# Recognizing an Aromatic Patch Among Charges on a Bacterial PIN Domain

The site on this bacterial PIN domain protein poses a problem of mixed chemistry. A phenylalanine projects from a helix among lysines and a glutamate, next to a short loop of alanine and proline. Covering such nonpolar surface is generally favorable, but it also takes water from nearby charges and backbone groups, which may then need new partners.

Target sequence: MVRKVYIDTSVVGGYFDEEFEFWTKIFFDAVKKGEFKIVISELLTKELKFAPAKIGSFLDGVSEEHKLYVELDQKTEELARSYVNNGIVGIKSLADCRHIATATVNQIEILTSWNFKHIVNLNKIHLYNGINLQNGYRTIEIRTPREIVNYEN

Starting sequence of the 92-residue minibinder: SPFDEFLDNLHRFFKYGGEYKKFLKKVGDEDKFDAKLNEIVEKYVEDDSLSDDEKVEKAKDEIVEFFKSIDFELDEESIEQIIKMLKEFLSQ

Co-folded model of the target and the binder:
Amino acid sequence: MVRKVYIDTSVVGGYFDEEFEFWTKIFFDAVKKGEFKIVISELLTKELKFAPAKIGSFLDGVSEEHKLYVELDQKTEELARSYVNNGIVGIKSLADCRHIATATVNQIEILTSWNFKHIVNLNKIHLYNGINLQNGYRTIEIRTPREIVNYEN
Amino acid sequence: SPFDEFLDNLHRFFKYGGEYKKFLKKVGDEDKFDAKLNEIVEKYVEDDSLSDDEKVEKAKDEIVEFFKSIDFELDEESIEQIIKMLKEFLSQ
């Protein structure tokens, strides 16, 4: 079974960012080879609508066979707000919480991101997963694209 | 809120356009920047004498002048995206 990996906007932006492009390109090459399916949320689609044109159209170049789409529902919004209400991040970071909640509610095992401040942050990952378990959801693996690509298993 | 969403879109645009450090440097005090931007957007959005097109055009014009006043000139793509963001704001 092909592994499903939820991506946020930072992963798409990372393809064009000198700091992150090396590993991001390796990640998308793996997607194009069929090693992963990327999970694209309704939220990601909305965020890309207002990104610079080259970033906003990037995913059009990935074949539909390598993509899965998920929507934001009421359960996702409730979980995202519980992350904020429990003080993991402030309300201005609710969009980041919606990404984590979308992946969690849809039972996506792996979320990848370059957002070290609010997403790929060791202490916050433990707190997010504590809330996930508290609300009857599974834990989620939160890793950078570098960590997800195989390093010669 | 619709305005918080507008701000998020604006920040993401400059972040992924490779201009985020320059943008933040010119913004300075984020609270003052956000407040001024909110004032501009709400002024035209709440003016019932304006059509939606007039609201977008007038808000866009004043936003462009505001960015000039903080020494951050907007290029054509940036202005086009601000127009789209304003239209999204009005649709809510």

All structures here are predicted, and every change in binding is computed from them rather than measured.

At the outset, binder helix 1 presents Asn9, Arg12, Phe13 and Tyr16 to the target, while helix 5 presents Glu77, Gln81, Lys84, Met85 and Glu88. Each mutant is made from, and compared with, the parent sequence, meaning the best design so far.

## The facing surfaces of helices 1 and 5

The first mutant combines p.Arg12Tyr, p.Phe13Trp and p.Glu88Gln, and is predicted to bind far worse. In the parent sequence, Arg12 forms a salt bridge with target Glu47, Phe13 rests against target Ala51 and Pro52, and Glu88 pairs with target Lys49. The mutant cannot be placed reliably on the target. Lost charge pairing or crowding by tryptophan could be responsible, but the effects cannot be separated.

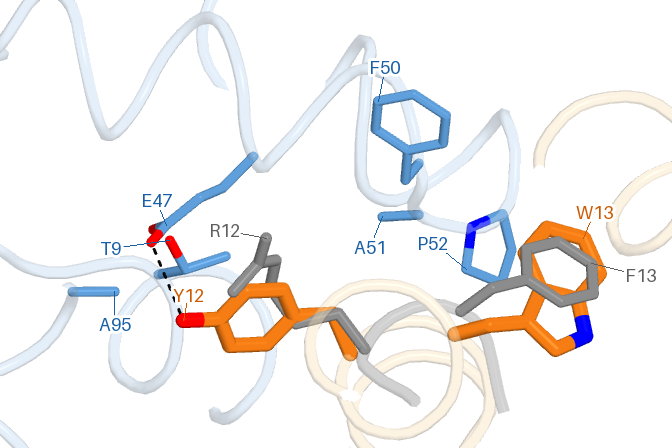
Mutations p.Arg12Tyr and p.Phe13Trp near target Glu47, Phe50, Ala51 and Pro52, with old side chains gray, new ones orange and target residues blue. Here and below, any dashes link polar atoms that lie close in one sampled model; the text counts only contacts that most of the models share.

On helix 5, p.Lys84Leu leaves predicted binding about the same. The lysine touches target Phe50 and donates a hydrogen bond to the backbone of target Lys49, whereas leucine keeps only the ring contact. A more hydrophobic side chain may offset the lost bond. The mutation is not adopted.

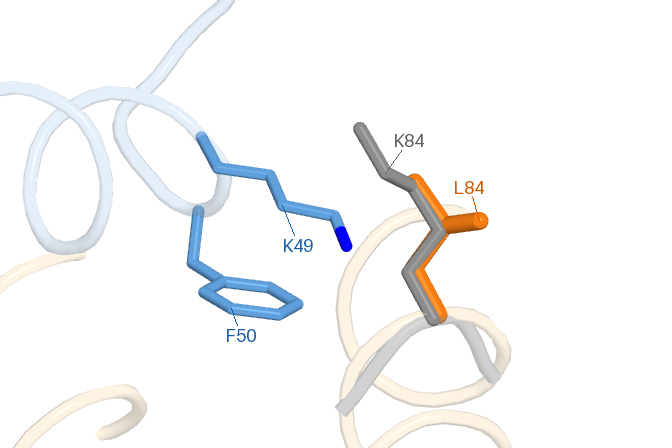
Mutation p.Lys84Leu beside target Lys49 and Phe50.

The charge reversal p.Glu88Lys is predicted to make little difference. The salt bridge to target Lys49 disappears, but lysine lies against target Phe50 as glutamate does. That ion pair seems to contribute little, as is common where water competes for charges. The parent sequence keeps its glutamate.

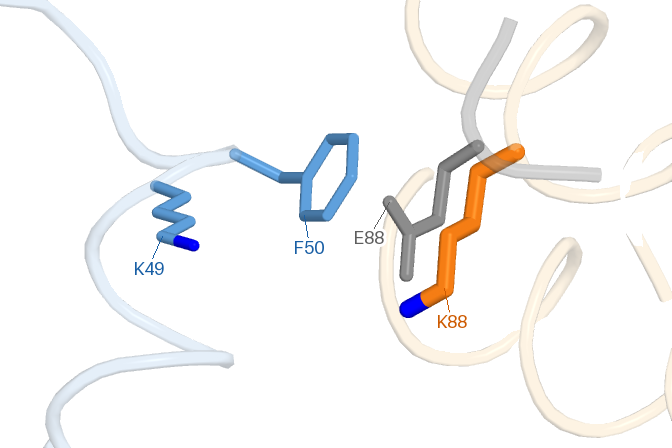
Mutation p.Glu88Lys with target Lys49 and Phe50.

The mutation p.Gln81Lys is predicted to improve binding. Glutamine touches target Phe50 and hydrogen bonds to the backbone of target Ala51. Lysine preserves these interactions and also bonds to the backbone of target Lys49. Its methylene chain can plausibly run along the ring while its ammonium group reaches carbonyl oxygens at the end of the target helix. This mutant becomes the parent sequence.

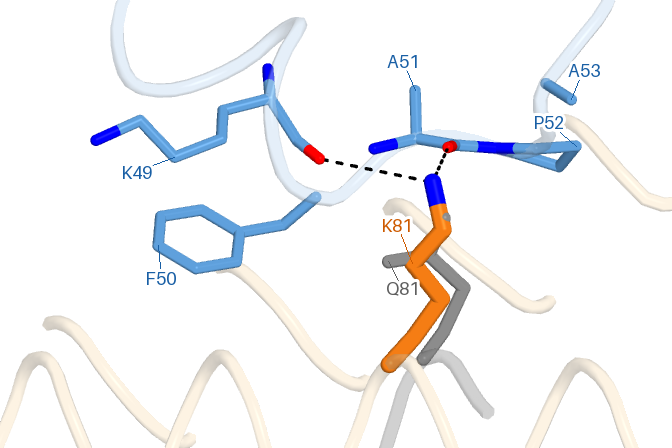
Mutation p.Gln81Lys alongside target residues Lys49 through Ala53.

## Helix 1 beside the target's aromatic ring

Together, p.Asn9Asp, p.Lys15Tyr and p.Phe23Met are predicted to impair binding severely. Asn9 normally touches target Phe50, while Lys15 and the helix 2 residue Phe23 make no lasting target contact. No dependable arrangement emerges for the mutant. A carboxylate beside the ring may be costly, or replacing Phe23 may disturb the binder's fold, but neither effect is isolated.

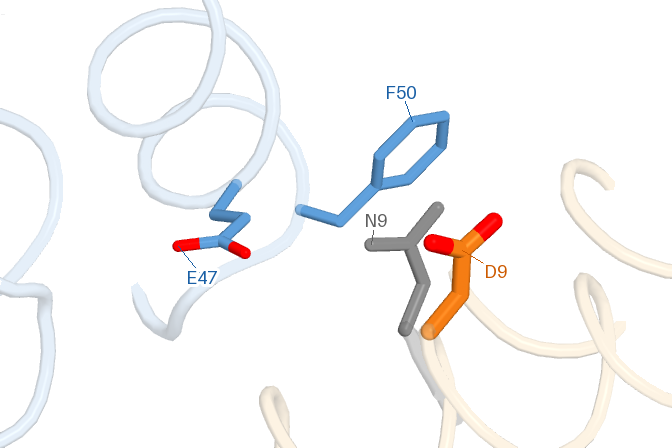
Mutation p.Asn9Asp near target Glu47 and Phe50.

With p.Asn9His alone, the binder is predicted to bind about as well as before. Histidine maintains the contact with target Phe50. Elsewhere, binder Glu5 gains a salt bridge to target Lys46, while binder Asp8 comes close to the like charge of target Glu47. These effects may cancel, and Asn9 stays in the parent sequence.

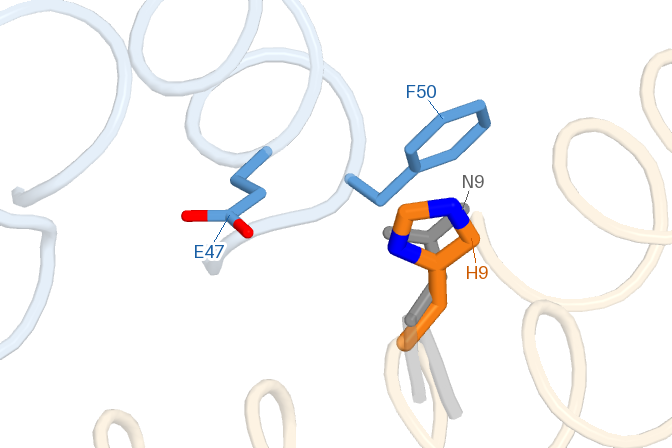
Mutation p.Asn9His with target Glu47 and Phe50.

At the same position, p.Asn9Phe is predicted to bind much worse. Although it offers target Phe50 an aromatic partner in place of an amide, the complex has no well-defined geometry. Since asparagine and histidine are both tolerated, the position may need a compact side chain with some polarity.

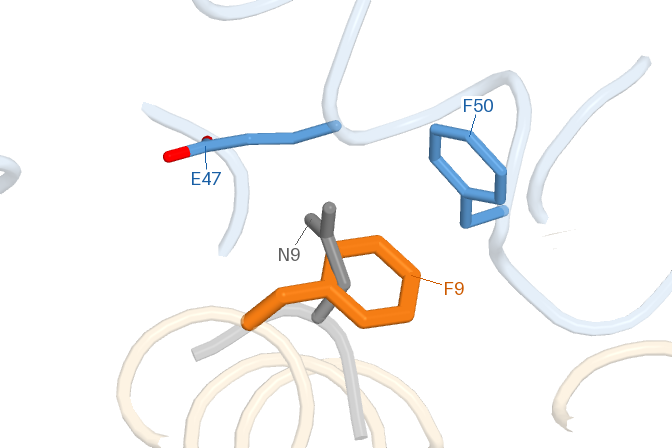
Mutation p.Asn9Phe beside target Glu47 and Phe50.

## Helix 5 along the target backbone

The mutation p.Lys84Leu, now made alongside Lys81, is predicted to improve binding. In this parent sequence Lys84 touches target Phe50 but no longer bonds to the backbone of target Lys49, and leucine fits against both residues. Lys81 appears to have taken over the hydrogen bond, so leucine can add nonpolar contact without the earlier sacrifice. Leu84 is carried forward.

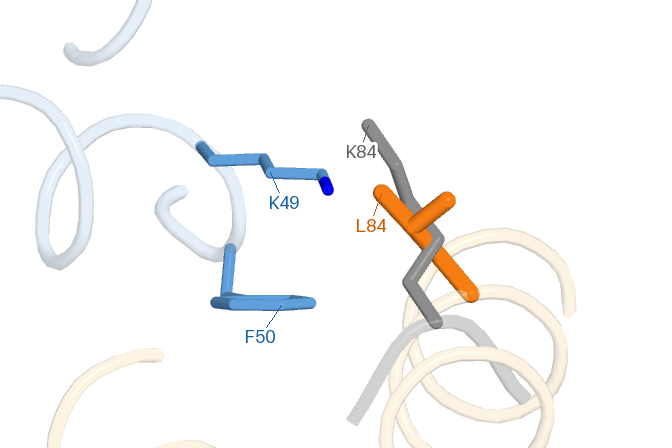
Mutation p.Lys84Leu next to target Lys49 and Phe50.

A p.Lys81Phe mutant is predicted to bind far worse, and its position on the target becomes uncertain. Phenylalanine could in principle cover target Phe50, but its side chain cannot donate lysine's hydrogen bonds to the backbone of target Lys49 and Ala51. Glutamine is also a donor, so the series suggests that hydrogen bonding matters here.

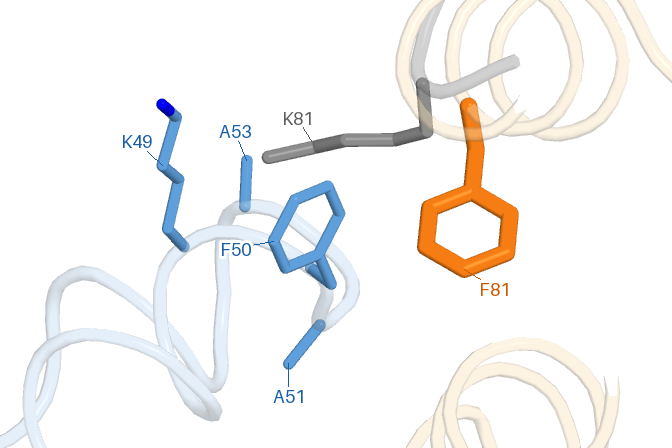
Mutation p.Lys81Phe with target Lys49, Phe50, Ala51 and Ala53.

One helical turn away, p.Glu77Leu is predicted to impair binding greatly. Glutamate leans on target Pro52 and hydrogen bonds to the backbone of target Ala53, whereas leucine makes no persistent contact. The carboxylate probably secures this part of helix 5 by accepting a bond from a backbone amide, which a hydrocarbon cannot do.

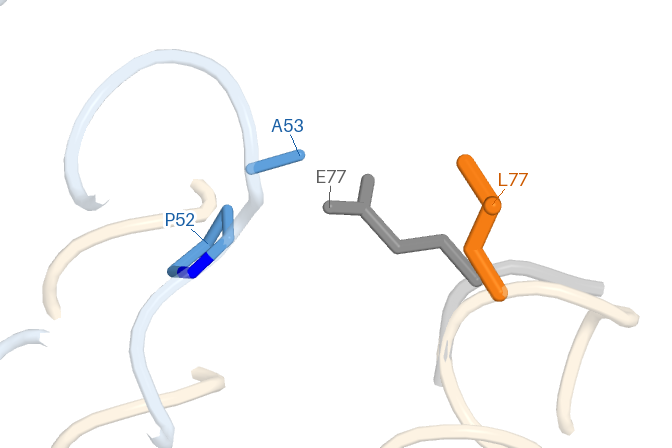
Mutation p.Glu77Leu near target Pro52 and Ala53.

## The side chains surrounding target Phe50

In the background of Lys81 and Leu84, p.Asn9His is predicted to leave binding essentially unchanged. Histidine meets target Phe50 as asparagine does, and binder Glu88 acquires a salt bridge to target Lys46. The added ion pair brings no evident benefit, and the parent sequence stands.

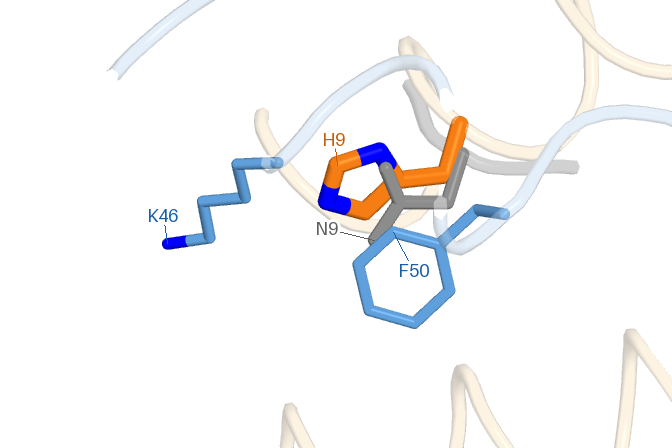
Mutation p.Asn9His with target Lys46 and Phe50.

The combination of p.Asn9His, p.Leu10Phe and p.Glu88Asp is predicted to bind better. His9 now touches target Glu47 as well as Phe50. Asp88 retains glutamate's contact with the ring and adds a salt bridge to target Lys46. Binder Tyr16 gains contact with target Pro52, although binder Asp8 approaches the like-charged target Glu47.

Position 10 has no steady target contact as either residue, so any effect of Phe10 is presumably indirect. Histidine alone is neutral, which points to the other mutations or to the combination, without singling one out. All three enter the parent sequence.

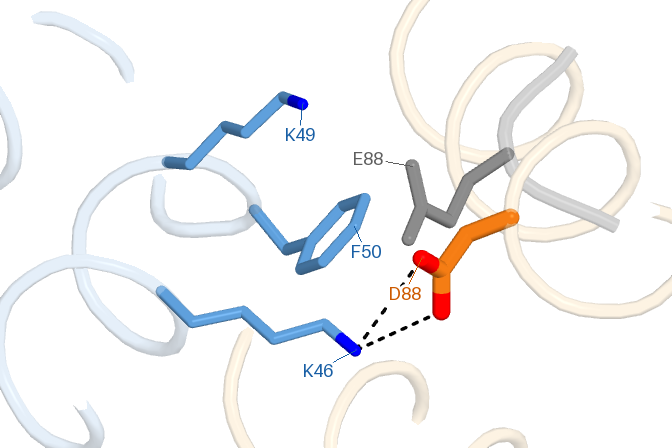
Mutation p.Glu88Asp beside target Lys46, Lys49 and Phe50.

For p.Met85Ser, binding is predicted to be much worse. Serine still touches target Phe50 but offers far less nonpolar surface than methionine. Helix 1 is affected too: Tyr16 loses target Pro52 and Ile55, and Arg12 leaves target Thr9 while gaining a salt bridge to target Asp96. Methionine's bulk may both cover the ring and help seat the whole binder.

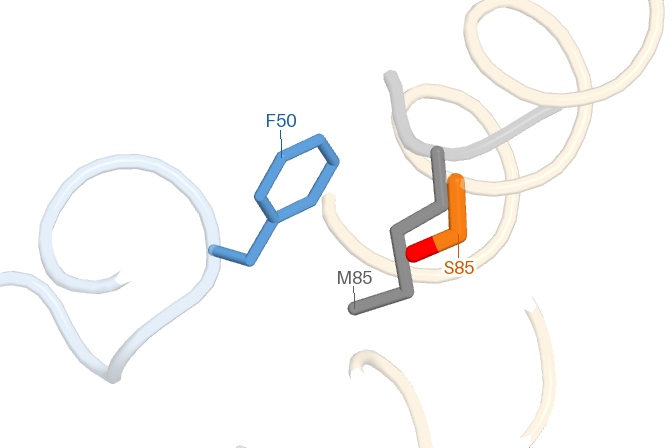
Mutation p.Met85Ser next to target Phe50.

## The center and rim of the interface

On helix 1, p.Lys15Ile is predicted to impair binding. Neither side chain holds a target contact, so direct interactions do not explain the result. Binder Arg12 exchanges its contact with target Thr9 for a salt bridge to Asp96, and Tyr16 loses target Pro52. A branched hydrophobic residue may subtly alter how the helix sits. Lys15 is retained.

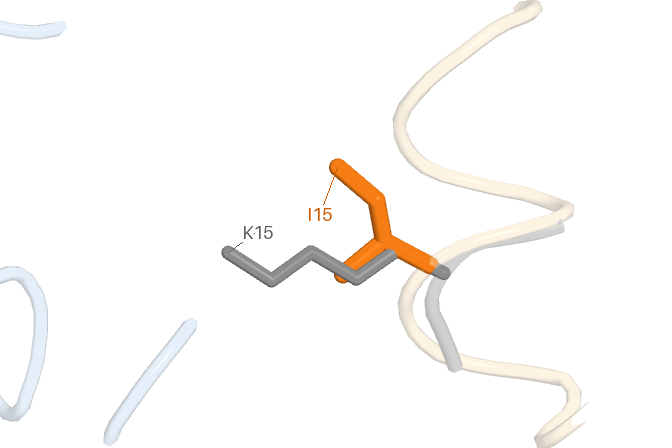
Mutation p.Lys15Ile, with no target residue near enough to be drawn.

The p.Phe13Glu mutant is predicted to bind far worse. Phenylalanine covers target Ala51 and Pro52, and with glutamate no convincing complex is found. The likely cause is the exchange of a broad hydrophobic face for a charge that these nonpolar side chains cannot compensate.

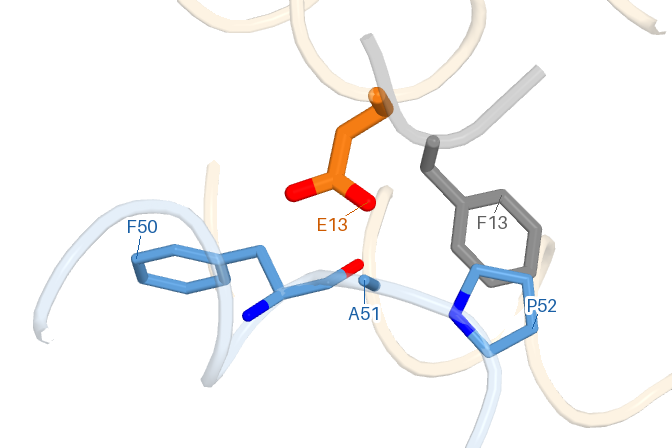
Mutation p.Phe13Glu near target Phe50, Ala51 and Pro52.

Introducing p.Asp4Tyr, p.Glu5Asp and p.Asp52Asn has no appreciable effect on predicted binding. Asp4 only grazes target Ile91, whereas tyrosine lies against both Ile91 and Lys92. Position 5 switches its salt bridge from target Lys46 to Arg98, and position 52, on helix 4, remains without a steady partner. These peripheral changes seem to be minor or to offset one another, and none is kept.

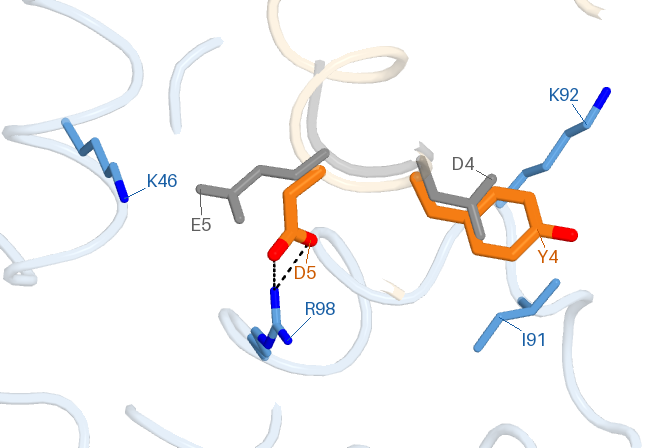
Mutations p.Asp4Tyr and p.Glu5Asp with target Lys46, Ile91, Lys92 and Arg98.

A mutant carrying p.Lys81Gln, p.Ile82Leu and p.Leu84Lys is predicted to bind much worse. Positions 81 and 84 still touch target Phe50, but Gln81 lacks the hydrogen bond to the backbone of target Lys49, and Lys84 lacks leucine's packing against that residue. Position 82 has no regular target contact in either form. The loss is consistent with undoing two earlier gains, although Leu82 may contribute.

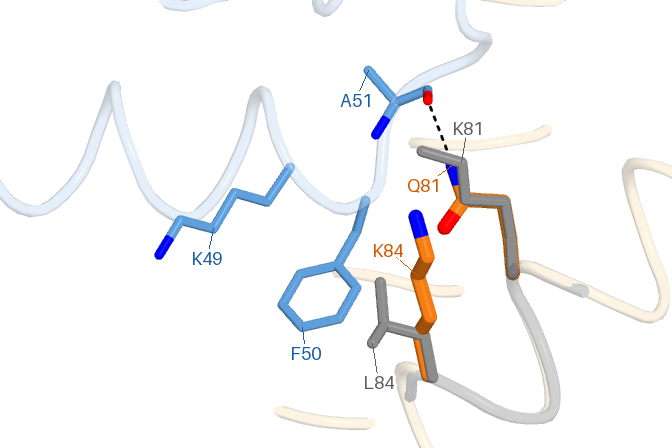
Mutations p.Lys81Gln and p.Leu84Lys beside target Lys49, Phe50 and Ala51.

On its own, p.Asp4Tyr is predicted neither to improve nor to impair binding. Tyrosine makes fuller contact with target Ile91 than aspartate does, and binder Glu5 moves its salt bridge from target Lys46 to Arg98. Extra contact at this edge apparently adds little, so Asp4 remains.

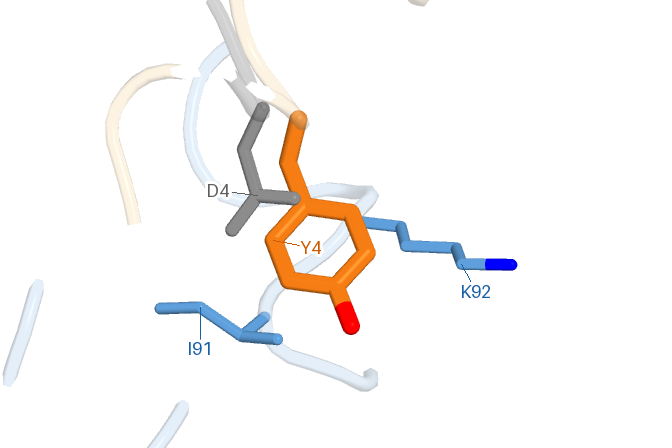
Mutation p.Asp4Tyr near target Ile91 and Lys92.

## The assembled interface

The best design carries p.Asn9His, p.Leu10Phe, p.Gln81Lys, p.Lys84Leu and p.Glu88Asp. It is predicted to bind far better than the starting design, and its interface is modelled with confidence.

Final sequence: SPFDEFLDHFHRFFKYGGEYKKFLKKVGDEDKFDAKLNEIVEKYVEDDSLSDDEKVEKAKDEIVEFFKSIDFELDEESIEKIILMLKDFLSQ

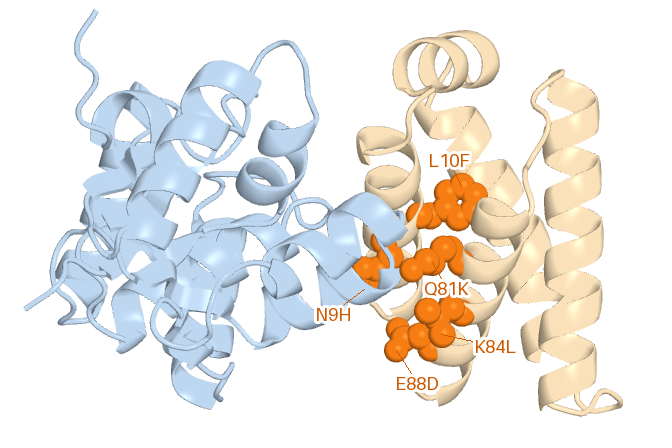
The whole final complex, with the target pale blue, the binder pale orange and side chains that differ from the start shown as orange spheres.

The predictions favor a binder that surrounds target Phe50 while supplying hydrogen bonds to the neighboring backbone. On helix 5, this means a long donor such as lysine at 81, an acceptor such as glutamate at 77, and a substantial nonpolar residue such as methionine at 85. Leucine is favored at 84 once Lys81 is present.

On helix 1, the predictions favor a compact polar residue at 9 and phenylalanine at 13, over target Ala51 and Pro52. Arg12 pairs with target Glu47, and Tyr16 bonds to the backbone of target Ser10 while touching nearby residues, though neither is tested alone. Phe10 and Asp88 are supported only as a set with His9. Ion pairs made by positions 5 and 88, and added bulk at 4, show little predicted value by themselves.

The changes to avoid, by these predictions, are hydrophobic replacements for the backbone partners at 77 and 81, phenylalanine at 9, a negative charge at 13, a small polar residue at 85 and, less severely, isoleucine at 15.